Reviewing a 65-residue minibinder against a C1q domain-containing protein from Pinctada imbricata

The target is a C1q domain-containing protein from the pearl oyster Pinctada imbricata, and the sequence here may be only one domain of it. C1q domains generally fold into a compact sandwich of β-strands. The binder is a minibinder, a small single-chain protein of 65 residues. Every structure, contact and binding outcome described below is computed; none of it has been measured in a laboratory.

Target sequence: MTRNLKAPSPIYFSATLSSTFITTKSSDILVYNNVITNKGNGYNPSNGTFVCPRDGTYLIAYSVLNKRQNTLHAYLRINGSDKIKAVARGDHTFTSAERVSIHELRKGDQVNVIVSEQGSQVFGYSFSNFAATYIPG
Starting binder sequence: MNEILFSFKKKDKKGRTDRYYAVRVKGKVYFIGFLPNRNPIAGTKASKEIREEGEKKLKKYKKKN

This is the structural model for those sequences.
């Protein structure tokens, strides 16, 4: 019996921020450093980047919790191209933005989350998350 | 087409609320949970009850769209 007839190996990751992340430059990569799971080993918590391990369809989600500052703009970046925009308005409270999107990726495609504004504070303690899963199809 | 159709929340036995996404890929609909402190995997962790809830909501979605 062939082992791979119907179900390719799962690929997924989920990571959070263990503490508040402060951006140090414009369009800085938001490094979700606290790995919850990393099946397929595509996610690198040292640089915040998912390197797609296998061609296919992926459901990708990210969230940012803005820590009481100017409006924060975040994007899902795929191979240097900024895609799914989230806006977390600044005010005297915490505001959040979440995006979930579906993408066809090729092996080696690089995916991360960037924040446009230098000096932005993205609240940690597992309030902000970056995750993806391969969808067999 | 490949697309996200809708999402819904469902409490587990421990009272934790999880969000699930109904996603169409190549004509098939999958129910996928992004669970912040658990594996973001489809189906098997979402139990029969989650799949049944998802299918009920899918019927409602199709009537409106």
């Amino acid at each position: 019996m062939t082992r791979n007839l119907k179900a390719p190996s799962p690929i997924y990751f989920s990571a959070t921020l263990s503490s508040t992340f402060i951006t140090t430059k414009s369009s800085d990569i938001l490094v979700y450093n606290n790995v919850i799971t990393n099946k397929g080993n595509g996610y690198n918590p040292s640089n915040g980047t998912f390197v797609c391990p296998r061609d296919g369809t992926y459901l990708i989600a990210y969230s940012v919790l803005n820590k009481r500052q100017n409006t924060l703009h975040a994007y899902l970046r795929i191979n240097g191209s900024d895609k799914i925009k989230a806006v977390a308005r600044g005010d005297h409270t915490f505001t959040s933005a979440e995006r979930v999107s579906i993408h066809e990726l090729r092996k080696g495609d690089q995916v991360n989350v960037i924040v446009s504004e230098q000096g932005s504070q993205v609240f940690g303690y597992s309030f902000s998350n970056f995750a993806a899963t391969y969808i067999p199809g | 087409m490949n697309e996200i159709l809708f999402s819904f929340k469902k409490k587990d036995k421990k009272g934790r609320t999880d969000r699930y996404y109904a996603v169409r890929v190549k004509g098939k609909v999958y129910f996928i949970g992004f669970l912040p402190n658990r594996n973001p995997i489809a189906g098997t962790k979402a139990s029969k009850e989650i799949r049944e809830e998802g299918e009920k909501k899918l019927k409602k979605y199709k009537k409106k769209n």

The site on the target is mostly a face of β-strands. Its middle is greasy, with L59, A61, V100, I102 and A131. One edge carries Y12, S14, I36 and T37, which mix aromatic, polar and aliphatic character. Towards the other side lie T57 and the acidic E104, and a loop of I135, P136 and G137 closes the site. The starting binder covers this surface with four strands. I4, Y21, V23, V25, I32 and F34 supply most of the hydrophobic contact, Y30 reaches the target's loop, and N39, P40 and I41 sit near the target's Y12. N2, in a loop before the first strand, hydrogen-bonds to the target's E104. Each round below is compared with the baseline, meaning the best design so far.

The first round combines Y30I, on strand 3, with R38L, on strand 4. The double variant's predicted binding to the target underperforms the baseline, so neither mutation is kept. In the baseline, Y30 rests against the target's I135 and its side chain hydrogen-bonds to the backbone of P136. I30 keeps the I135 contact but has no polar group to make that bond, which probably costs something. Position 38 lies only at the fringe of I36 before and after. Because the mutations come together, their shares can't be separated.

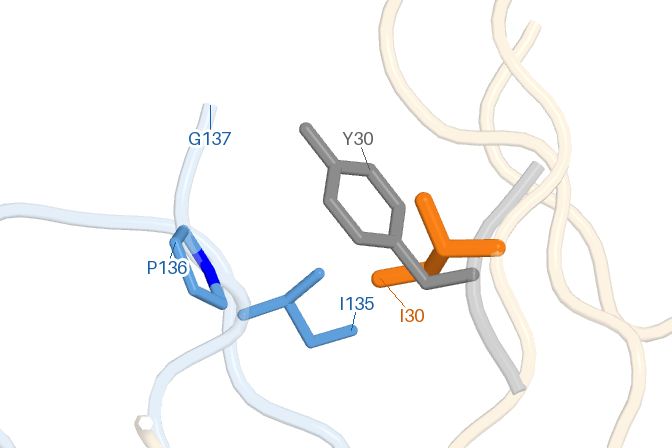
Close-up of Y30I, with the old side chain in gray, the new one in orange and the target's I135, P136 and G137 in blue. Dashes in these pictures mark polar contacts in a single prediction; some don't hold up in repeat predictions, and the text doesn't count them.

The second round changes two neighbors on strand 4, R38G and N39V. Together they likely favor complex formation, by the model's estimate, and the pair becomes the new baseline. N39 had touched the target's Y12 and T37 and hydrogen-bonded to T37. V39 gives up that bond and lies against I36 and T37 instead, a plausible gain because an aliphatic side chain suits I36. G38 has no side chain and makes only marginal contact with S14, N129 and A131. This round alone doesn't show which of the two matters more.

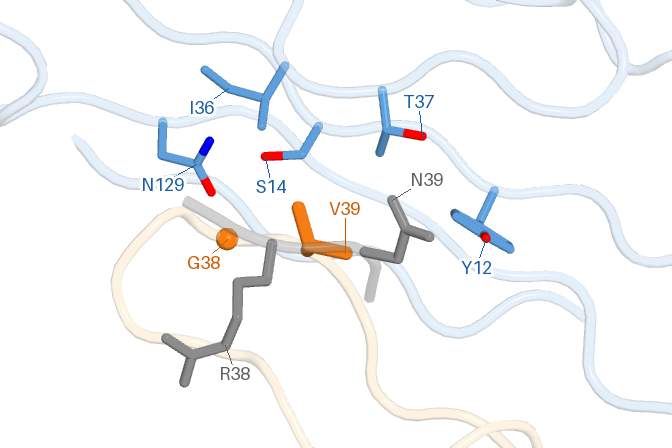
Close-up of R38G and N39V beside the target's Y12, S14, I36, T37 and N129.

The third round is a single mutation, N2P, in the loop ahead of strand 1. Taken alone, the N2P variant may well bind the target more tightly than the baseline, according to the prediction, and it is carried forward. N2 had hydrogen-bonded to both T57 and E104. P2 loses those bonds but nestles against T57, I102 and E104. The likely reason is that proline's nonpolar ring makes better use of I102 than a polar asparagine does.

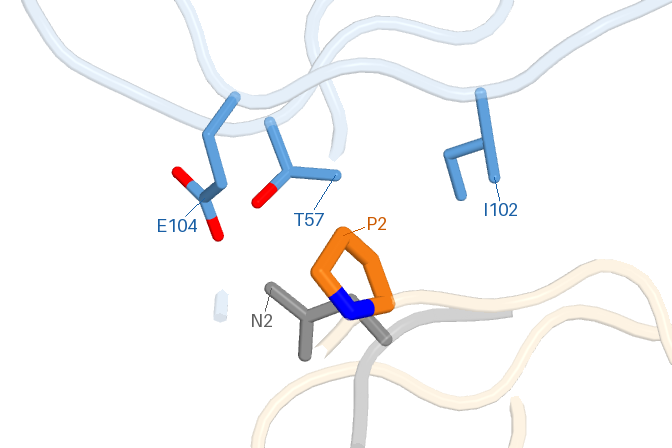
Close-up of N2P beside the target's T57, I102 and E104.

The fourth round takes A42P and G43N, adjacent in a loop after strand 4. It is this pair whose consequences are reported here: predicted binding holds at about the baseline's level, and the baseline stays as it was. Neither residue has a steady contact with the target before or after the change, which fits the flat result.

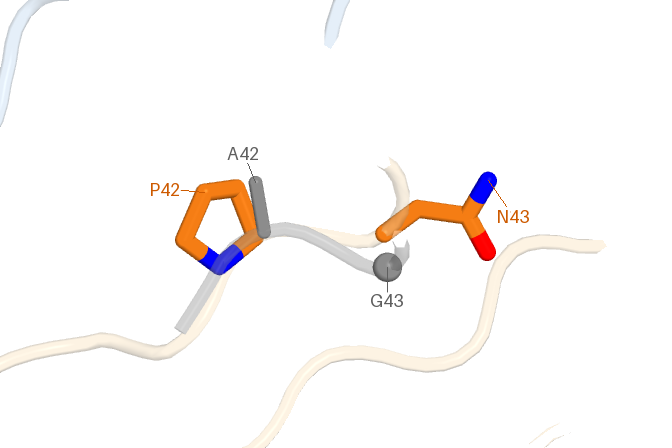
Close-up of A42P and G43N, with no target residue near enough to be drawn.

The fifth round pairs P2A, in the first loop, with I32L, in the middle of strand 3. When both are applied, contact with the target should weaken, and the predicted loss is large; the pair is dropped. A2 still meets T57 and I102 but no longer reaches E104, as expected of a smaller side chain. L32 keeps L59 and adds I135, so its own contacts don't look poorer. Elsewhere, the binder's Y21 loses its hold on L59. The contacts don't fully explain so large a drop, and the two mutations can't be told apart.

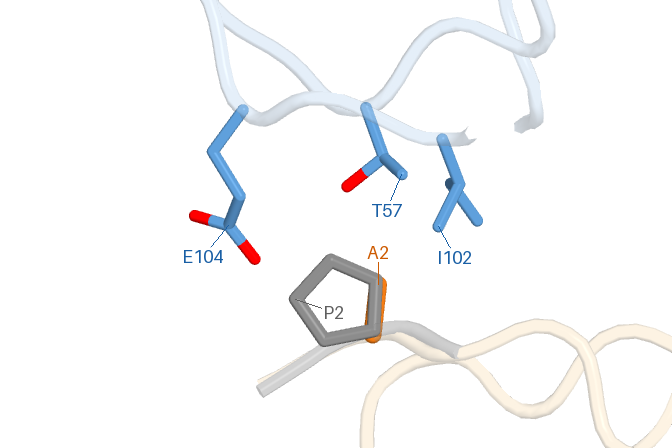
Close-up of P2A beside the target's T57, I102 and E104.

The sixth round joins P2E to Y21V, on strand 2. The double variant's binding is predicted to underperform the baseline by a wide margin, and the baseline stands. The model doesn't settle on a trustworthy arrangement for this variant, so there are no new contacts to read. What is at stake is clear from the baseline: P2 sits beside the acidic E104, where a second acid would probably be repelled, and Y21 covers L59 and V100. Either change could contribute.

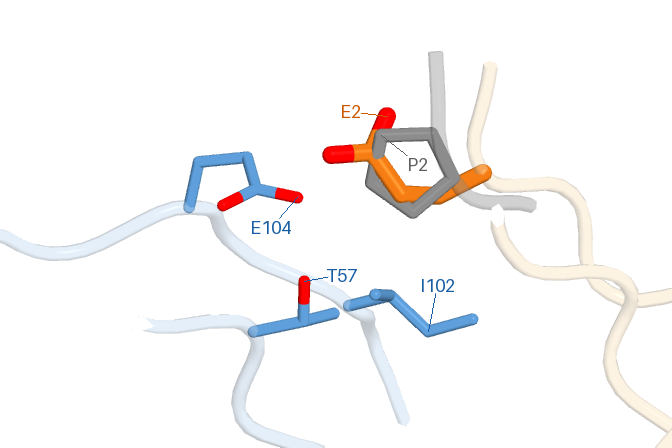
Close-up of P2E beside the target's T57, I102 and E104.

The seventh round has V25R, on strand 2, and I32V, on strand 3. Together they likely disfavor complex formation, with a large predicted loss, and they are not kept. V25 had rested against T57 and I135. R25 stays on T57 and its side chain hydrogen-bonds to the backbone of P136, but it leaves I135. V32 touches L59 and also I135. One reading is that a charged arginine is a poor trade for a small hydrophobic residue here, though the smaller V32 may share the blame.

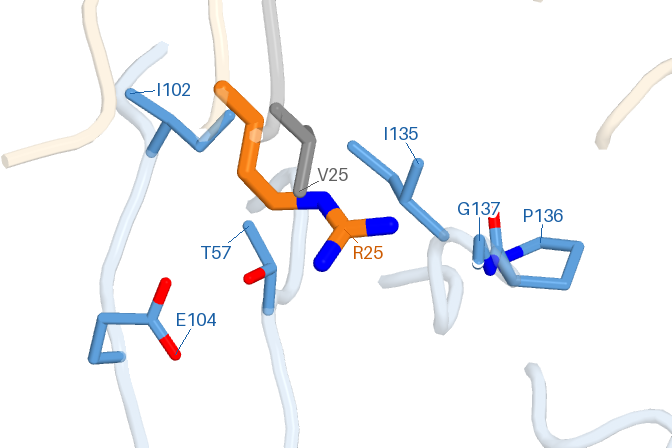
Close-up of V25R beside the target's T57, I102, E104, I135, P136 and G137.

The eighth round is G38R, which returns the starting residue to strand 4. Taken alone, the G38R variant may well bind the target less tightly than the baseline, on the model's estimate, so glycine stays. The whole binder moves in the predicted complex. R38 ends up at the margin of S126, while V39 loses T37, P40 loses Y12, and the backbone hydrogen bond from N37 to S14 disappears. New contacts from F34 to T133 and from K45 to P136 don't appear to make up for this. The long arginine is probably harder to fit at this spot than a bare glycine.

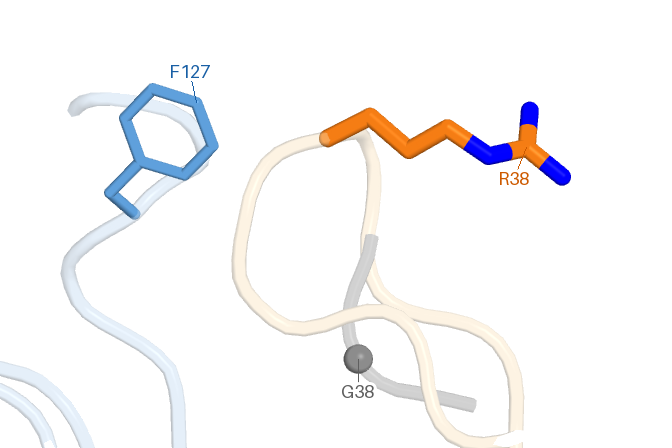
Close-up of G38R, with the old binder laid onto the new pose, beside the target's F127.

The ninth round is Y21E, on strand 2. It is Y21E whose consequences for binding are reported here: predicted binding worsens, and by a lot, so the baseline keeps its tyrosine. Y21 lies over L59 and V100, both hydrophobic. A charged glutamate is a poor match for them, which likely accounts for much of the loss. The model gives no reliable placement for the variant, so its actual contacts remain unknown.

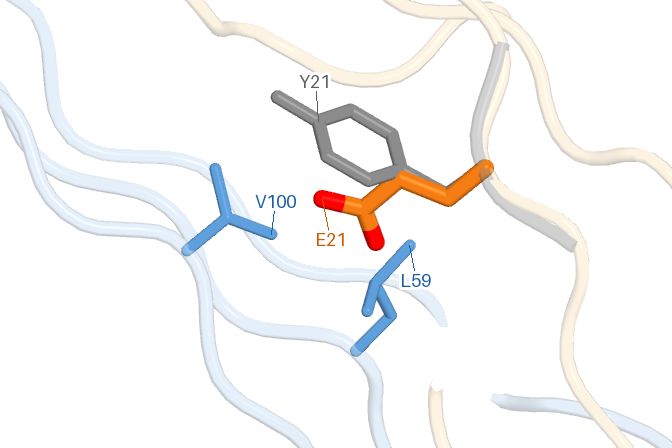
Close-up of Y21E, with the variant laid onto the earlier design's pose, beside the target's L59 and V100.

The tenth round sets P2S beside E3W, at the start of strand 1. When both are applied, contact with the target should weaken, and the baseline is unchanged. S2 hydrogen-bonds to E104 but gives up the contact P2 had with T57 and I102. W3, like E3 before it, only grazes I102, so the large aromatic ring finds little to cover. The lost hydrophobic contact at position 2 is a reasonable suspect, but the pairing leaves it unproven.

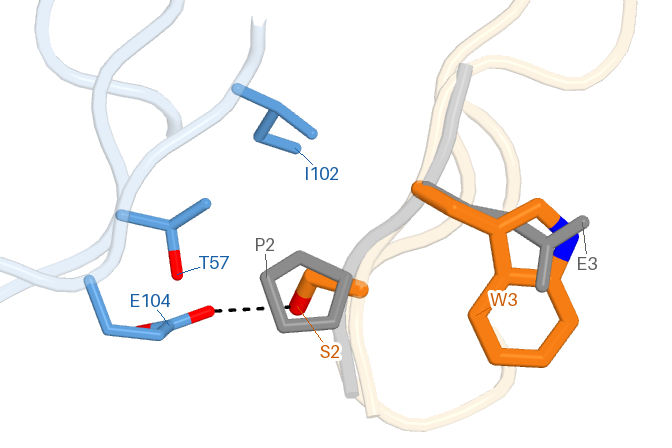
Close-up of P2S and E3W beside the target's T57, I102 and E104.

The eleventh round is N37H, in the loop leading into strand 4. The N37H variant's predicted binding to the target underperforms the baseline, and the mutation is set aside. N37 had touched I36 and hydrogen-bonded to S14 through its backbone. H37 has no steady contact at all, the binder shifts, and V39 loses T37. The bulkier histidine ring may not fit where asparagine did.

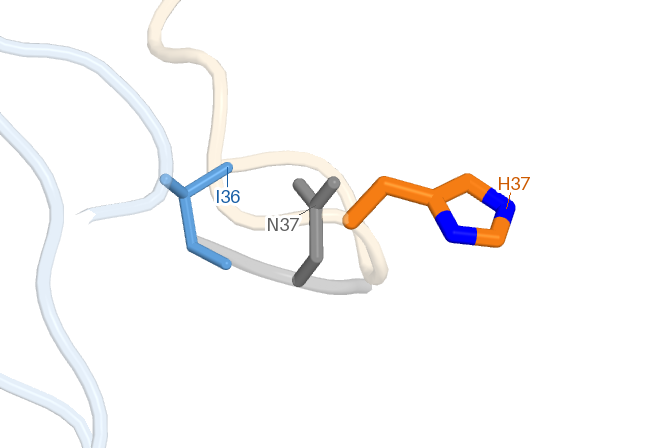
Close-up of N37H beside the target's I36.

The twelfth round combines K26R, in the loop between strands 2 and 3, with G38H. The two likely disfavor complex formation in the prediction, and neither is carried forward. R26 looks productive by itself: it forms a salt bridge with E104 and lies against G137, where K26 had only brushed that glycine. F34 also gains A131, A132 and T133. Against this, V39 loses T37 and N37 loses its backbone bond to S14. H38 may be too large for its place, but no round tests K26R without it.

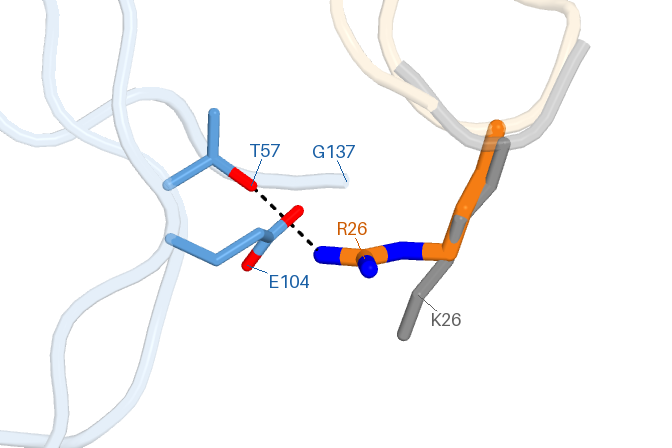
Close-up of K26R beside the target's T57, E104 and G137.

The thirteenth round brings together E3D, on strand 1, and I32N, on strand 3. Taken together, they may well make a variant that binds the target far less tightly than the baseline, by the model's reckoning, and the baseline holds. No dependable pose emerges, so the new contacts can't be described. In the baseline I32 sits against L59 while E3 is peripheral. A polar asparagine facing a leucine is the likelier source of the trouble.

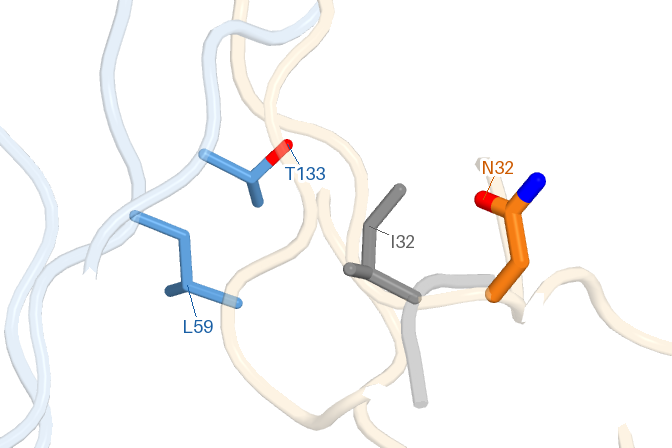
Close-up of I32N, with the variant laid onto the earlier design's pose, beside the target's L59 and T133.

The fourteenth round is G38I, on strand 4. It is G38I whose consequences for binding are reported here: predicted binding worsens sharply, and G38 remains. I38 makes only slight contact with S14, and F34 even picks up A131. The listed contacts therefore don't explain the size of the loss. The added bulk is a possible cause, no more.

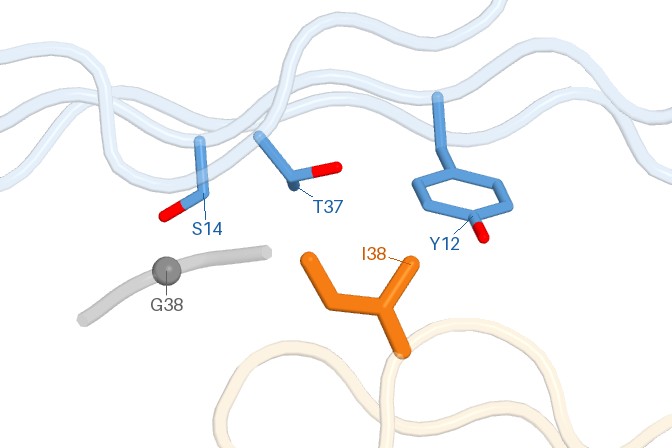
Close-up of G38I, with the old binder laid onto the new pose, beside the target's Y12, S14 and T37.

The fifteenth round pairs D18N, on strand 2, with A42P, seen earlier alongside G43N. When both are applied, contact with the target should strengthen, and this predicted gain makes the pair the new baseline. Position 18 has no steady contact either way. P42 now rests on Y12, plausibly because a nonpolar ring suits an aromatic neighbor, and P40 adds A131. The backbone bond from N37 to S14 is lost, evidently without spoiling the result. The credit belongs to the pair, since A42P made no such contact in its earlier round.

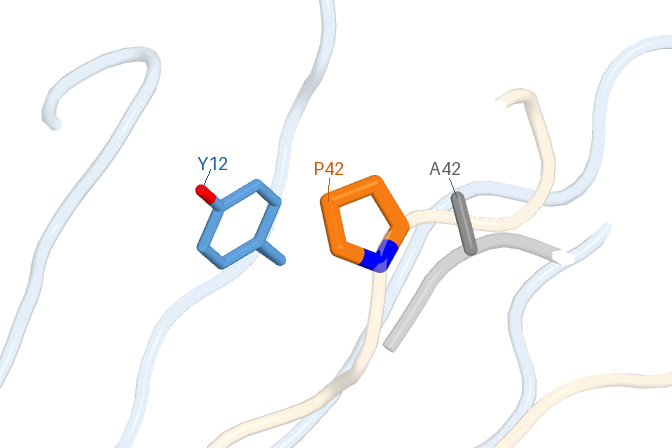
Close-up of A42P beside the target's Y12.

The sixteenth round matches Y30L with P40K, on strand 4. The double variant's binding is predicted to underperform the baseline by a large margin, and both residues revert. Y30 had touched I135 and P136 and hydrogen-bonded to the P136 backbone; L30 has no steady contact. P40 had covered Y12, A131 and T133; K40 covers none of them. The pose shifts as well, and V25 loses T57. Swapping a nonpolar proline for a charged lysine probably hurts, but Y30L is entangled with it.

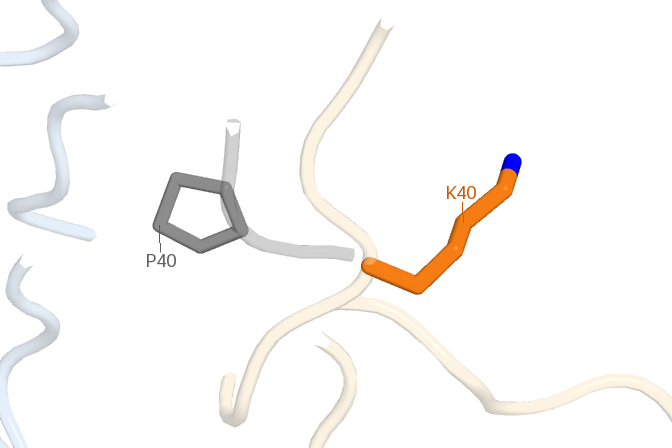
Close-up of P40K, with the old binder laid onto the new pose and no target residue near enough to be drawn.

The seventeenth round is V39N, which restores the starting residue on strand 4. V39N likely disfavors complex formation in the model, so valine stays. V39 touches S14, I36 and T37, whereas N39 keeps only S14. The polar side chain appears to suit I36 less well. As a single change, this also supports N39V as a real contributor to the second round's predicted gain.

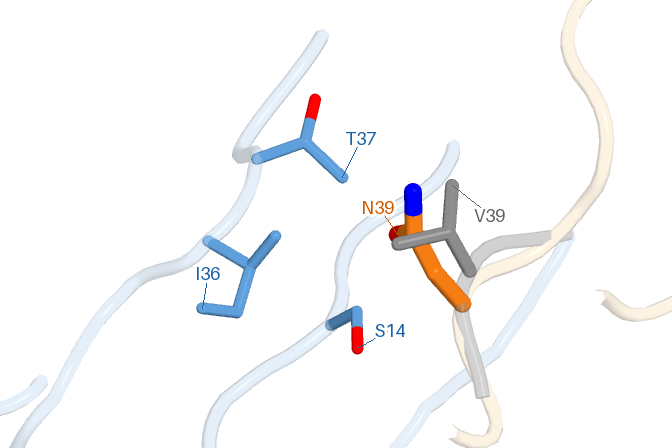
Close-up of V39N beside the target's S14, I36 and T37.

The eighteenth round couples I4M, on strand 1, with V23L, on strand 2. Taken together, they may well leave the binder holding the target far less tightly than the baseline does, as predicted, and the baseline is kept. M4 stays on V100 and S101 but loses L59 and I102. L23 keeps I102 and I135 and gains L59, while I32 loses I135. All these side chains are hydrophobic, so the fault is more likely one of shape and fit than of polarity, and it can't be assigned to one residue.

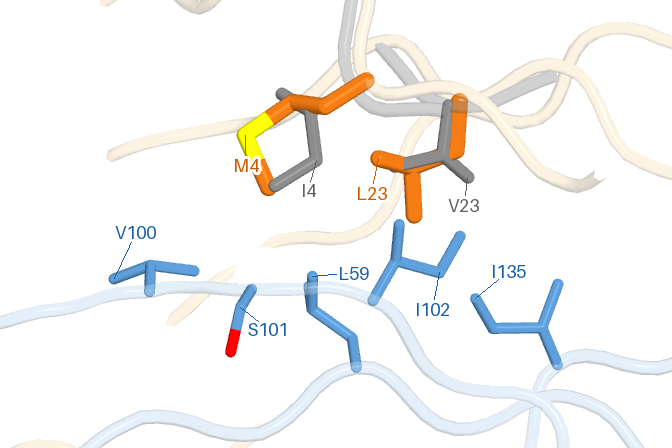
Close-up of I4M and V23L beside the target's L59, V100, S101, I102 and I135.

The best design overall is therefore the baseline set in the fifteenth round. It carries N2P, D18N, R38G, N39V and A42P, and is predicted to bind far better than the starting design, with a confidently modelled interface.

Final binder sequence: MPEILFSFKKKDKKGRTNRYYAVRVKGKVYFIGFLPNGVPIPGTKASKEIREEGEKKLKKYKKKN

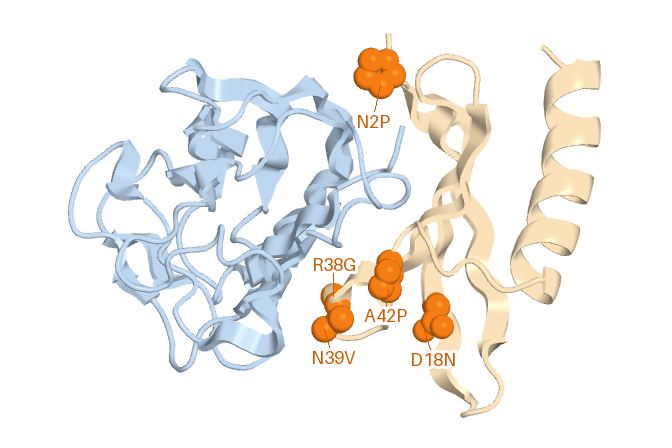
The whole final complex, with the target in pale blue, the binder in pale orange and the side chains that differ from the start shown as orange spheres.

What the predictions favor on this target is a hydrophobic core with well-chosen edges. Facing L59, V100, I102 and I135, the binder wants Y21, I4, V23, V25 and I32. Y21E fails clearly by itself, while the evidence at the other four comes only from paired mutations, and even conservative swaps there accompany large losses. F34 lies on L59 and A61 but is never varied, so its importance is only inferred.

At the target's loop, position 30 calls for a tyrosine, which offers both an aromatic surface for I135 and a side-chain hydrogen bond to the P136 backbone. Isoleucine and leucine both accompany losses, though always with a partner mutation. Beside T57, I102 and E104, proline at position 2 is favored over asparagine by a direct test; alanine, serine and glutamate also fare worse, but in pairs.

Along the edge formed by Y12, S14, I36 and T37, valine at position 39 outdoes asparagine, and prolines at 40 and 42 appear to suit Y12, with the case for P42 resting on its pairing with D18N. Position 38 is best left as glycine: arginine and isoleucine each lose ground alone, and histidine and leucine do so in company. N37 is also better kept than changed to histidine. Above all, the predictions advise against putting charge over the greasy center, adding bulk at position 38, or counting a new hydrogen bond or salt bridge as a gain when hydrophobic contact is lost elsewhere.